# A nanobody against a CHRD domain-containing protein

The target is a CHRD domain-containing protein from Bacteroidota.

Target sequence: MDITIMRKLWVFVLLSAFTACQENENALSNLTGNEVTYALQAGSVYPVSGSVTIKERKDGAAQIVVTLSGTEGNLLHPVHLHLGDIATPDAEIAALLNPVKGNTGTSETTLEMLADETPITYEALIALNACIKVHLADSGPDRDIILAGGNIGSAHINDSGRSRIEFGVCKSE

Starting nanobody, numbered sequentially along the chain: QLQLVESGGGLVQAGGSMRLSCAASRNIDDYLMGWHRQAPGKQRELVAKILWGSTRYADSVKGRFTISRDNTKNTVYLQMNSLKVEDTAVYYCAAWGSGGVLRYWGQGTQVTVSS

Folding the sequences together gives this model.
Amino acid sequence: MDITIMRKLWVFVLLSAFTACQENENALSNLTGNEVTYALQAGSVYPVSGSVTIKERKDGAAQIVVTLSGTEGNLLHPVHLHLGDIATPDAEIAALLNPVKGNTGTSETTLEMLADETPITYEALIALNACIKVHLADSGPDRDIILAGGNIGSAHINDSGRSRIEFGVCKSE
Amino acid sequence: QLQLVESGGGLVQAGGSMRLSCAASRNIDDYLMGWHRQAPGKQRELVAKILWGSTRYADSVKGRFTISRDNTKNTVYLQMNSLKVEDTAVYYCAAWGSGGVLRYWGQGTQVTVSS
């Protein structure tokens, strides 16, 4: 009986330590746990698609994680935040995000301010009328090829009822 | 680090023209480049910006100002035509890089438009 009691107490102590470790990890994270994910659809004949996840930081800024399938090689794919719906031609560029690495298909950017010096928070970004475009190349005519893209924030509402997304052209010259 | 140096400012009569230059210390093709200005007692405001072939202008300067770049010289230009006294300000060259937080500013150049 005494040995069985000691074994049960040992198991409970281990479970408590495990729970405390989880709480410490959350307390040390720079993220609140609030996030939103938007689809990124293929923008060309290249079969590249994925998602963008916007995560809230404890300081109120946004961490923007792009994850794409179908990228390859050592290419860097520029990622631009545009104002307006993704179908808008020559839409204003609000921010340059970190490029997607071809060999990982990923990019991570902390965004605190738009390019016009307007501060931007997570809450403001997820309400912004905006879209994300991922370009094939950072030079030459391949800049005009949109590898993947999608609406975010309030522009995401425009995706309802669309059979396909037409992407607005950006001028590369 | 990216360094930006403005030149070409000075005194000009209203109705005149002036071209500002911004020399960058390295290739600027991947930067969103822009001109901002700050008039006395006012907040700094965007005047024009350019990335690749895409340009944008503040409403107050549309049709009068033209931003351009010469990547072989790592230089951005602001051609200012039909200048008004209200265009009097310190003009700053700015660059916004990828990564969402990388911003570079020049020291500014004074433009004074006299009546």
């Amino acid at each position: 009986m005494d040995i069985t009691i000691m074994r049960k107490l040992w198991v409970f102590v281990l479970l408590s330590a495990f729970t405390a470790c989880q709480e410490n990890e959350n307390a040390l994270s720079n993220l609140t746990g609030n996030e939103v994910t938007y689809a990124l659809q293929a923008g060309s004949v290249y079969p590249v698609s994925g998602s963008v996840t916007i995560k809230e930081r404890k300081d109120g800024a946004a961490q923007i994680v792009v994850t794409l399938s179908g990228t390859e090689g050592n290419l860097l794919h520029p990622v631009h935040l545009h104002l307006g719906d993704i179908a808008t031609p020559d839409a204003e560029i609000a921010a340059l995000l970190n490029p997607v690495k071809g060999n990982t298909g990923t990019s991570e950017t902390t965004l605190e301010m738009l390019a016009d010096e307007t501060p931007i928070t997570y809450e403001a970004l997820i309400a912004l009328n905006a879209c994300i475009k991922v370009h094939l190349a950072d030079s030459g005519p391949d800049r005009d090829i949109i590898l993947a893209g999608g609406n975010i924030g309030s522009a995401h509402i425009n995706d309802s009822g669309r059979s396909r997304i037409e992407f607005g052209v950006c001028k590369s010259e | 680090q990216l360094q930006l140096v403005e030149s070409g400012g000075g005194l000009v009569q209203a109705g005149g023209s002036m071209r500002l230059s911004c020399a960058a210390s390295r290739n600027i093709d991947d930067y969103l480049m822009g001109w901002h200005r700050q008039a006395p007692g006012k907040q700094r405001e965007l005047v024009a910006k350019i990335l690749w072939g895409s340009t944008r202008y503040a409403d107050s300067v549309k049709g009068r100002f033209t931003i351009s770049r010469d990547n072989t010289k790592n230089t951005v230009y602001l051609q200012m035509n039909s200048l008004k006294v209200e265009d009097t300000a310190v003009y700053y060259c700015a660059a916004w890089g990828s990564g969402g937080v990388l911003r570079y500013w020049g020291q500014g150049t004074q433009v004074t438009v006299s009546s």

Every structure and binding outcome here comes from computation rather than experiment.

## CDR2 and CDR3

If the binder is given Gly53→Asp and Ser98→Pro, it is predicted to bind the target better. Asp53 has no stable partner, whereas glycine grazed the target's C-terminal residues. Pro98, like serine, only brushes target Leu96 through Pro99. Proline may stiffen CDR3, but the contacts do not explain the gain. Both substitutions enter the parent sequence, the best design so far, on which each new round builds.

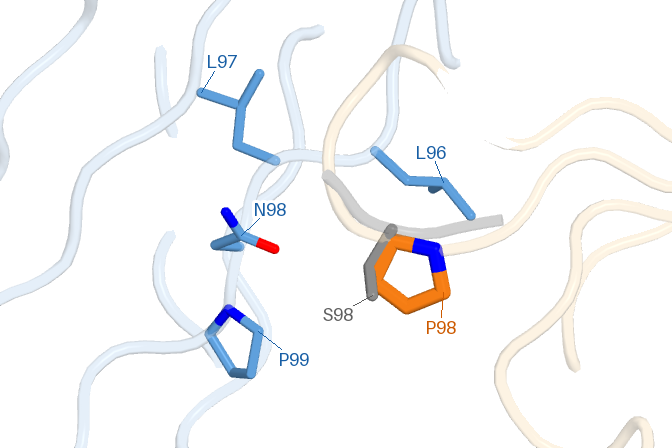
Ser98→Pro beside target Leu96 through Pro99, with the old side chain gray, the new one orange and target residues blue. Here and below, any dashes link polar atoms that lie close in one sampled model; some don't hold up in repeat predictions, and the text doesn't count them.

Pairing Asp53→Gly with Trp96→Lys pushes predicted binding downward. Binder Trp96 rests against target Ala115, while lysine merely grazes target Leu96 in a shifted pose. Gly53 regains only faint C-terminal contacts. A charge may suit this nonpolar spot poorly, and the parent sequence stands.

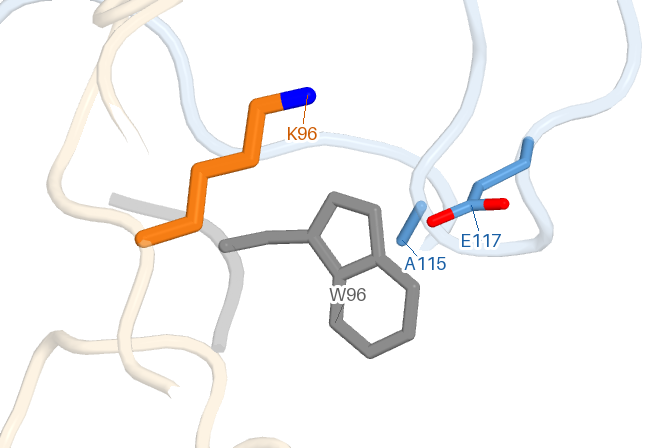
Trp96→Lys with target Ala115 and Glu117.

With Trp52→Tyr and Asp53→Gly, modelled binding weakens sharply. In the parent sequence, Trp52 lies against target Pro78, His80, His135 and Arg143. The variant cannot be placed reliably, so its contacts are unknown, though tyrosine's smaller ring plausibly covers less of that surface. Neither substitution is kept.

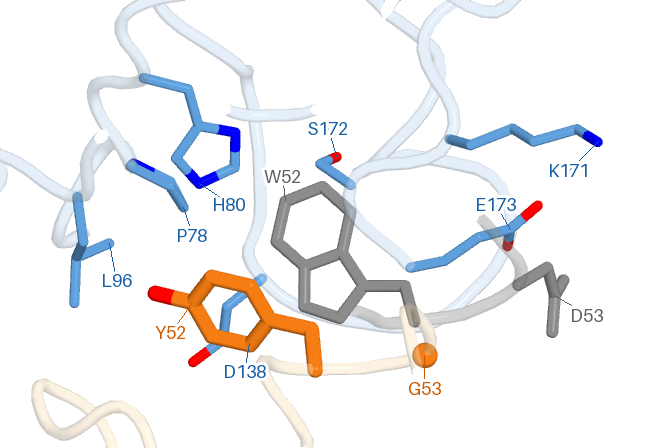
Trp52→Tyr and Asp53→Gly with target residues including Pro78, His80 and Glu173.

For the variant with Pro98→Glu and Gly99→Pro, the computed interface is far worse, and the pair is dropped. Binder Gly99 normally shares a backbone hydrogen bond with target Leu96, while Pro98 touches the target only lightly. No dependable pose emerges for the variant. Proline lacks an amide hydrogen and restricts the backbone, so at position 99 it could disrupt the pairing.

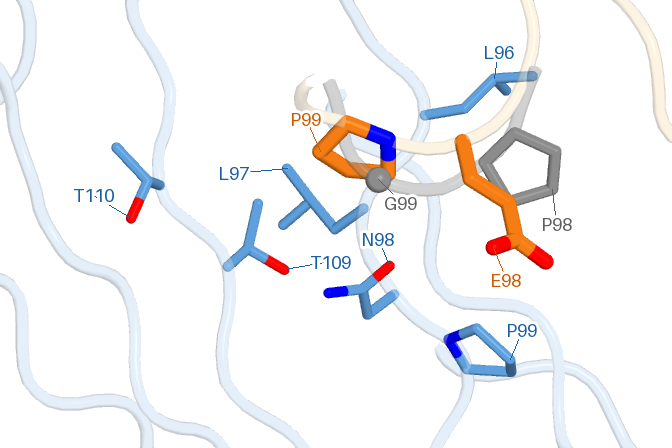
Pro98→Glu and Gly99→Pro with target Leu96 through Pro99, Thr109 and Thr110.

## CDR1 and the edges of the site

Given Asp29→Gly and Asp53→Leu, the binder is expected to bind much worse. Position 29 trades a light touch on target Arg143 for one on Asp138, and Leu53 skims target Arg143 and Glu173 where aspartate had no steady partner. Binder Leu32, Leu51 and Trp52 even gain packing, so the contacts leave this large loss unexplained. The parent sequence is unchanged.

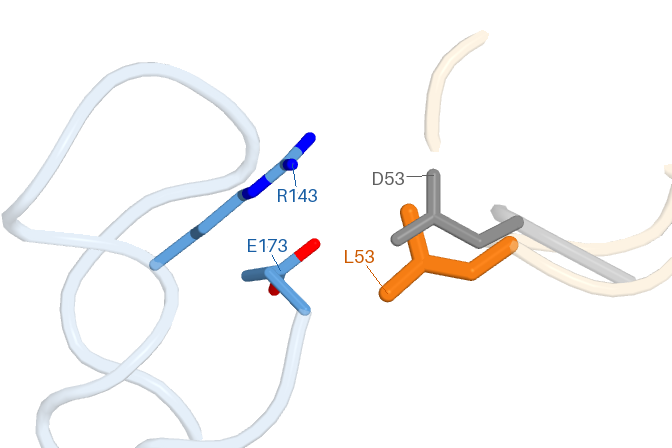
Asp53→Leu near target Arg143 and Glu173, with the old binder laid onto the new pose.

Together, Val101→Asn and Leu102→Asn push expected binding upward. Valine scarcely reaches target Thr110, but Asn101 hydrogen-bonds to the backbone of target Thr110 and Glu112 and packs against the latter. An amide can satisfy exposed backbone groups as a hydrocarbon cannot, which may explain the gain. Position 102 has no lasting contact in either form, though its share cannot be separated. Both substitutions are carried forward.

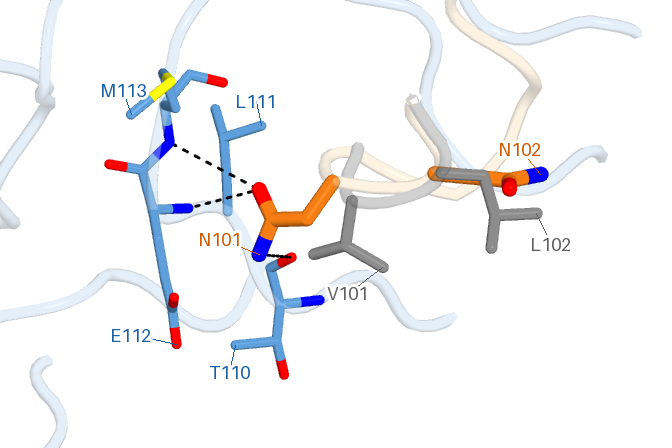
Val101→Asn and Leu102→Asn with target Thr110 through Met113.

With Leu32→Pro and Asp53→Ile, predicted binding holds about steady. Binder Leu32's packing against target Leu96 gives way to a faint touch on Ala115. Ile53 packs against target Glu92 and Ser172 and hydrogen-bonds to Glu92 through its backbone, whereas aspartate only brushed Lys171 and Ser172. The pose shifts, bringing binder Asn27 to target Asp138 but breaking the salt bridges of binder Asp29 and Lys49. Gains and losses seem to cancel, and the pair is not adopted.

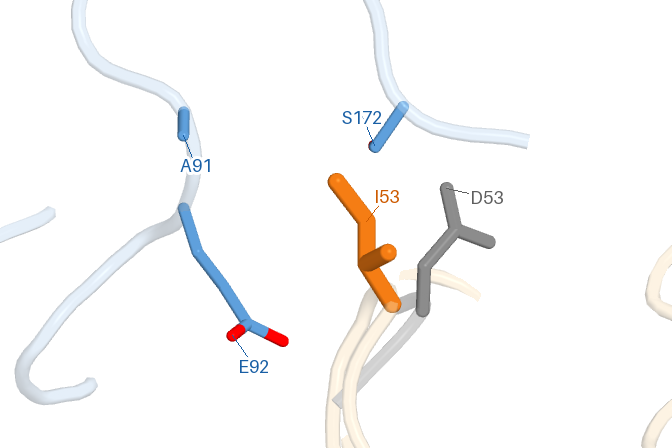
Asp53→Ile near target Ala91, Glu92 and Ser172, with the old binder laid onto the new pose.

## The CDR3 backbone and the histidine patch

For the Gly99→Arg and Arg103→Ser variant, the modelled interface is much poorer. Arg99 leans on target Pro99, but binder positions 99 and 100 both lose their backbone bonds to target Leu96. Arg103 had packed against target Met113 and formed a salt bridge with Glu117, which the short, neutral serine hardly reaches. Either loss could matter, and the parent sequence stays.

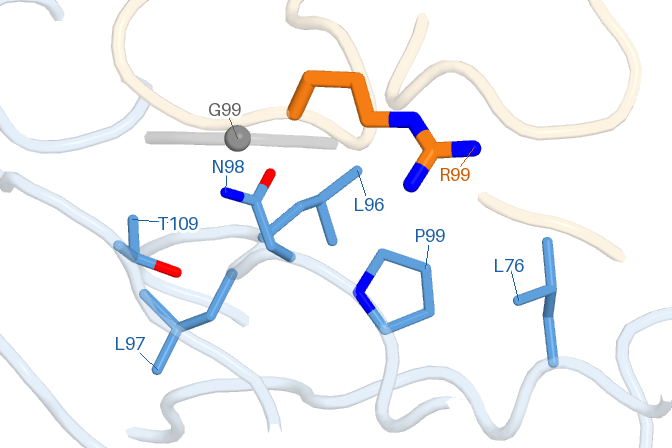
Gly99→Arg with target residues including Leu96, Asn98 and Pro99.

If the binder receives Trp52→Tyr and Asp53→Ser, it is expected to bind far worse. Tyr52 keeps target Arg143 but gives up Pro78, His80 and His135, suggesting that the patch needs the breadth of an indole. Ser53, like aspartate, is marginal near target Ser172. Binder Asp29 also loses its salt bridge to target Arg143, and binder Leu32 its packing. This round is set aside.

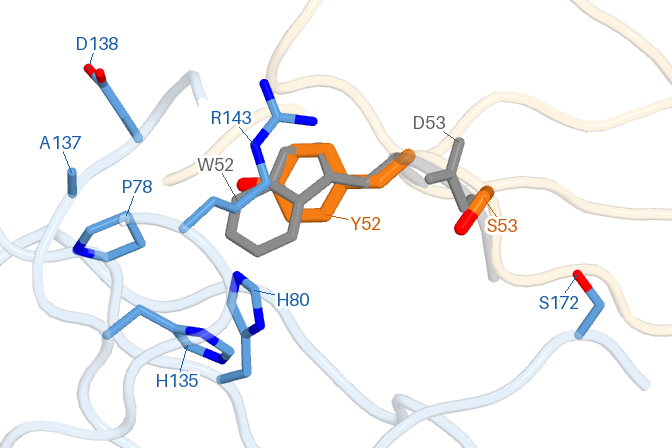
Trp52→Tyr and Asp53→Ser with target residues including Pro78, His80, His135 and Arg143.

Combining Trp52→Tyr with Gly99→Asn drives computed binding steeply downward. The pair alters both the ring on the target's histidines and a glycine bonded to target Leu96. Without a trustworthy pose, the loss cannot be traced to particular contacts, and neither substitution is retained.

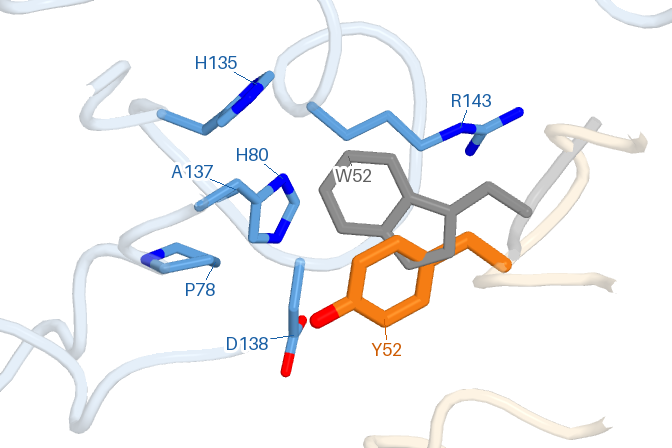
Trp52→Tyr with target residues including His80, His135 and Arg143.

## Around target Asp138 and Ala115

With Asp30→Asn and Trp96→Leu, predicted binding improves. Binder Asp30 sits near the like charge of target Asp138, whereas neutral Asn30 packs against that residue and hydrogen-bonds to its backbone, presumably relieving repulsion. Binder Leu96 keeps tryptophan's contact with target Ala115 while giving up Met113 and Leu114, and binder Arg103 gains a bond to the Ala115 backbone.

The gain comes despite losing the binder's Asp29 salt bridge, its Leu32 packing and its Lys49 bond to the backbone of target Ile93. Both substitutions join the parent sequence, their separate contributions unknown.

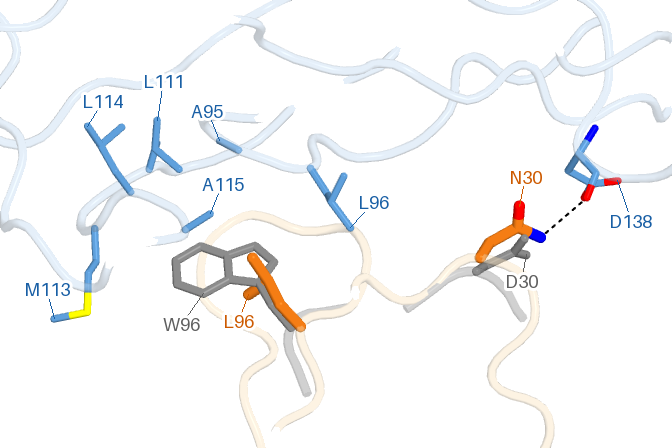
Asp30→Asn and Trp96→Leu with target residues including Met113, Leu114, Ala115 and Asp138.

For the Pro98→Leu and Arg103→Tyr variant, the predicted interface is weaker. Leu98 turns a light touch into packing against target Pro99, and Tyr103 preserves arginine's hydrogen bonds to the backbone of target Leu114 and Ala115. However, tyrosine brings no positive charge to target Glu117, and binder Asn30 loses its packing against target Asp138. These changes or a looser loop may be responsible. The pair is discarded.

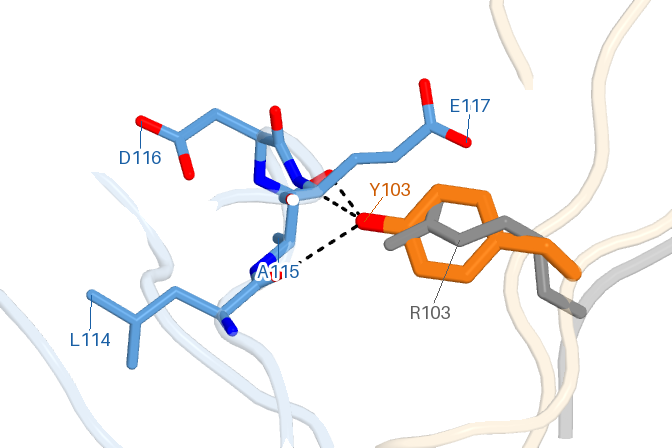
Arg103→Tyr with target Leu114 through Glu117.

A binder given Leu32→Arg and Gly100→Ala is predicted to bind the target less well. Arg32 packs against target Ala115 and bonds to its backbone, where leucine made only glancing contact. Ala100, though, loses glycine's backbone bond to target Leu96 and just grazes Thr110. The added methyl may disfavor the loop shape needed for that bond. The parent sequence remains in place.

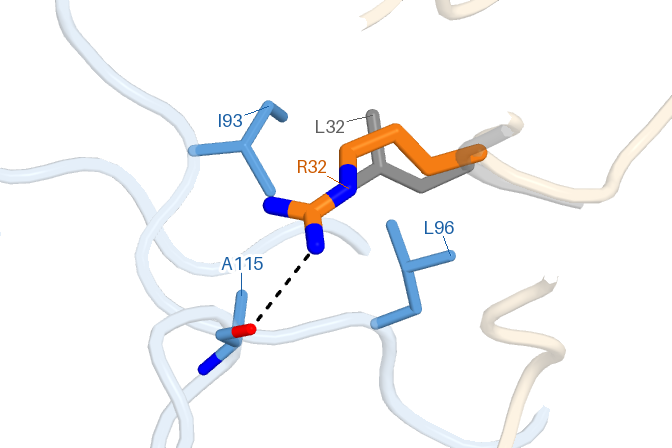
Leu32→Arg with target Ile93, Leu96 and Ala115.

## CDR2 and target Asp90 to Ile93

Trp52→Tyr with Arg56→Lys sends modelled binding far downward. In a shifted pose, Tyr52 contacts target His80, Ile93 and Arg143 but no longer Pro78 or His135. Arg56 had bonded to the backbone of target Asp90 and packed against Glu92, while lysine holds no steady contact despite its equal charge. Binder Asn30 also parts from target Asp138, and framework Arg44 loses its salt bridge to target Glu117. Neither substitution is kept.

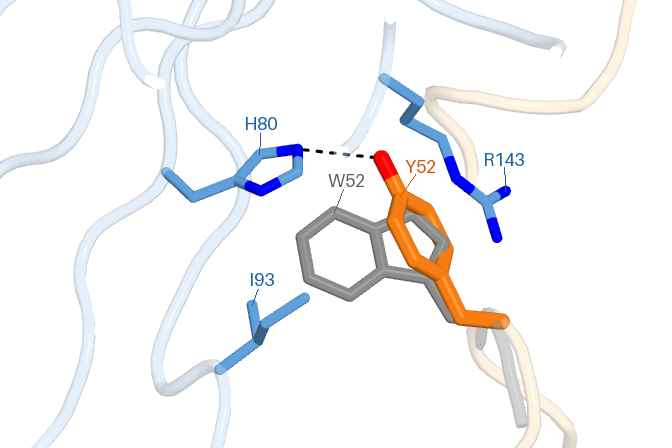
Trp52→Tyr near target His80, Ile93 and Arg143, with the old binder laid onto the new pose.

With Leu32→Trp and Lys49→Asn, computed binding weakens. Trp32 packs against target Ile93 and Ala115, which leucine only brushed. Asn49 bonds to the backbone of target Ala115, replacing lysine's salt bridge to Glu92. The pose shifts, and the binder's Asn30 and Arg44 contacts are again lost. Added bulk, lost charge or both may displace the binder, and the pair is not carried forward.

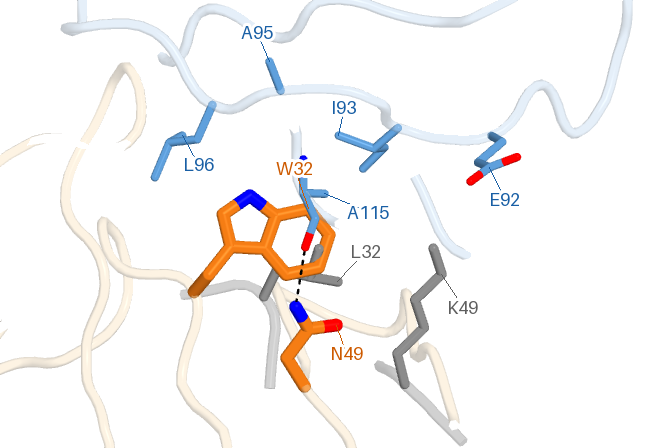
Leu32→Trp and Lys49→Asn with target residues including Glu92, Ile93 and Ala115.

## The whole interface

The best design carries Asp30→Asn, Gly53→Asp, Trp96→Leu, Ser98→Pro, Val101→Asn and Leu102→Asn. It is predicted to bind far better than the starting nanobody, with a confidently modelled interface.

Final sequence: QLQLVESGGGLVQAGGSMRLSCAASRNIDNYLMGWHRQAPGKQRELVAKILWDSTRYADSVKGRFTISRDNTKNTVYLQMNSLKVEDTAVYYCAALGPGGNNRYWGQGTQVTVSS

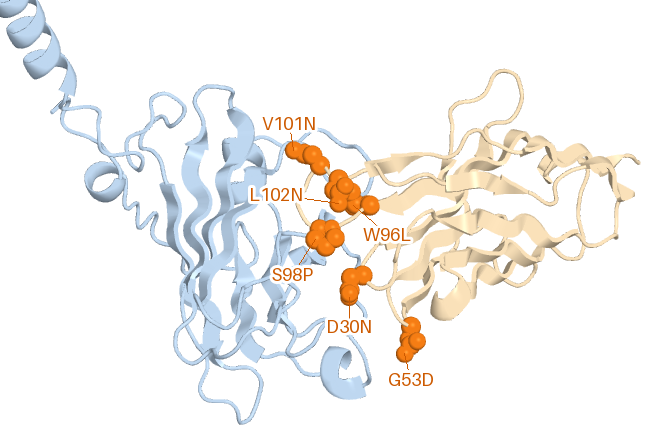
The final complex, with the target pale blue, the binder pale orange and side chains that differ from the start as orange spheres.

The predictions favor a broad aromatic side chain, Trp52, against target Pro78, His80, His135 and Arg143, and glycines at binder positions 99 and 100 for backbone pairing with target Leu96. They also favor basic residues facing the target's acids: Lys49 and Arg56 at Glu92, and Arg44 and Arg103 at Glu117. Neutral amides suit binder positions 30 and 101, beside target Asp138 and Glu112, while leucines at binder positions 51 and 96 cover target Ile93 and Ala115.

Because substitutions come in pairs, the cautions for single positions are inferences. The most consistent are against tyrosine at binder position 52 and against replacing Gly99. The predictions also discourage alanine at 100, lysine at 96, an acid at 30 and removing the positive charge at 49 or 103.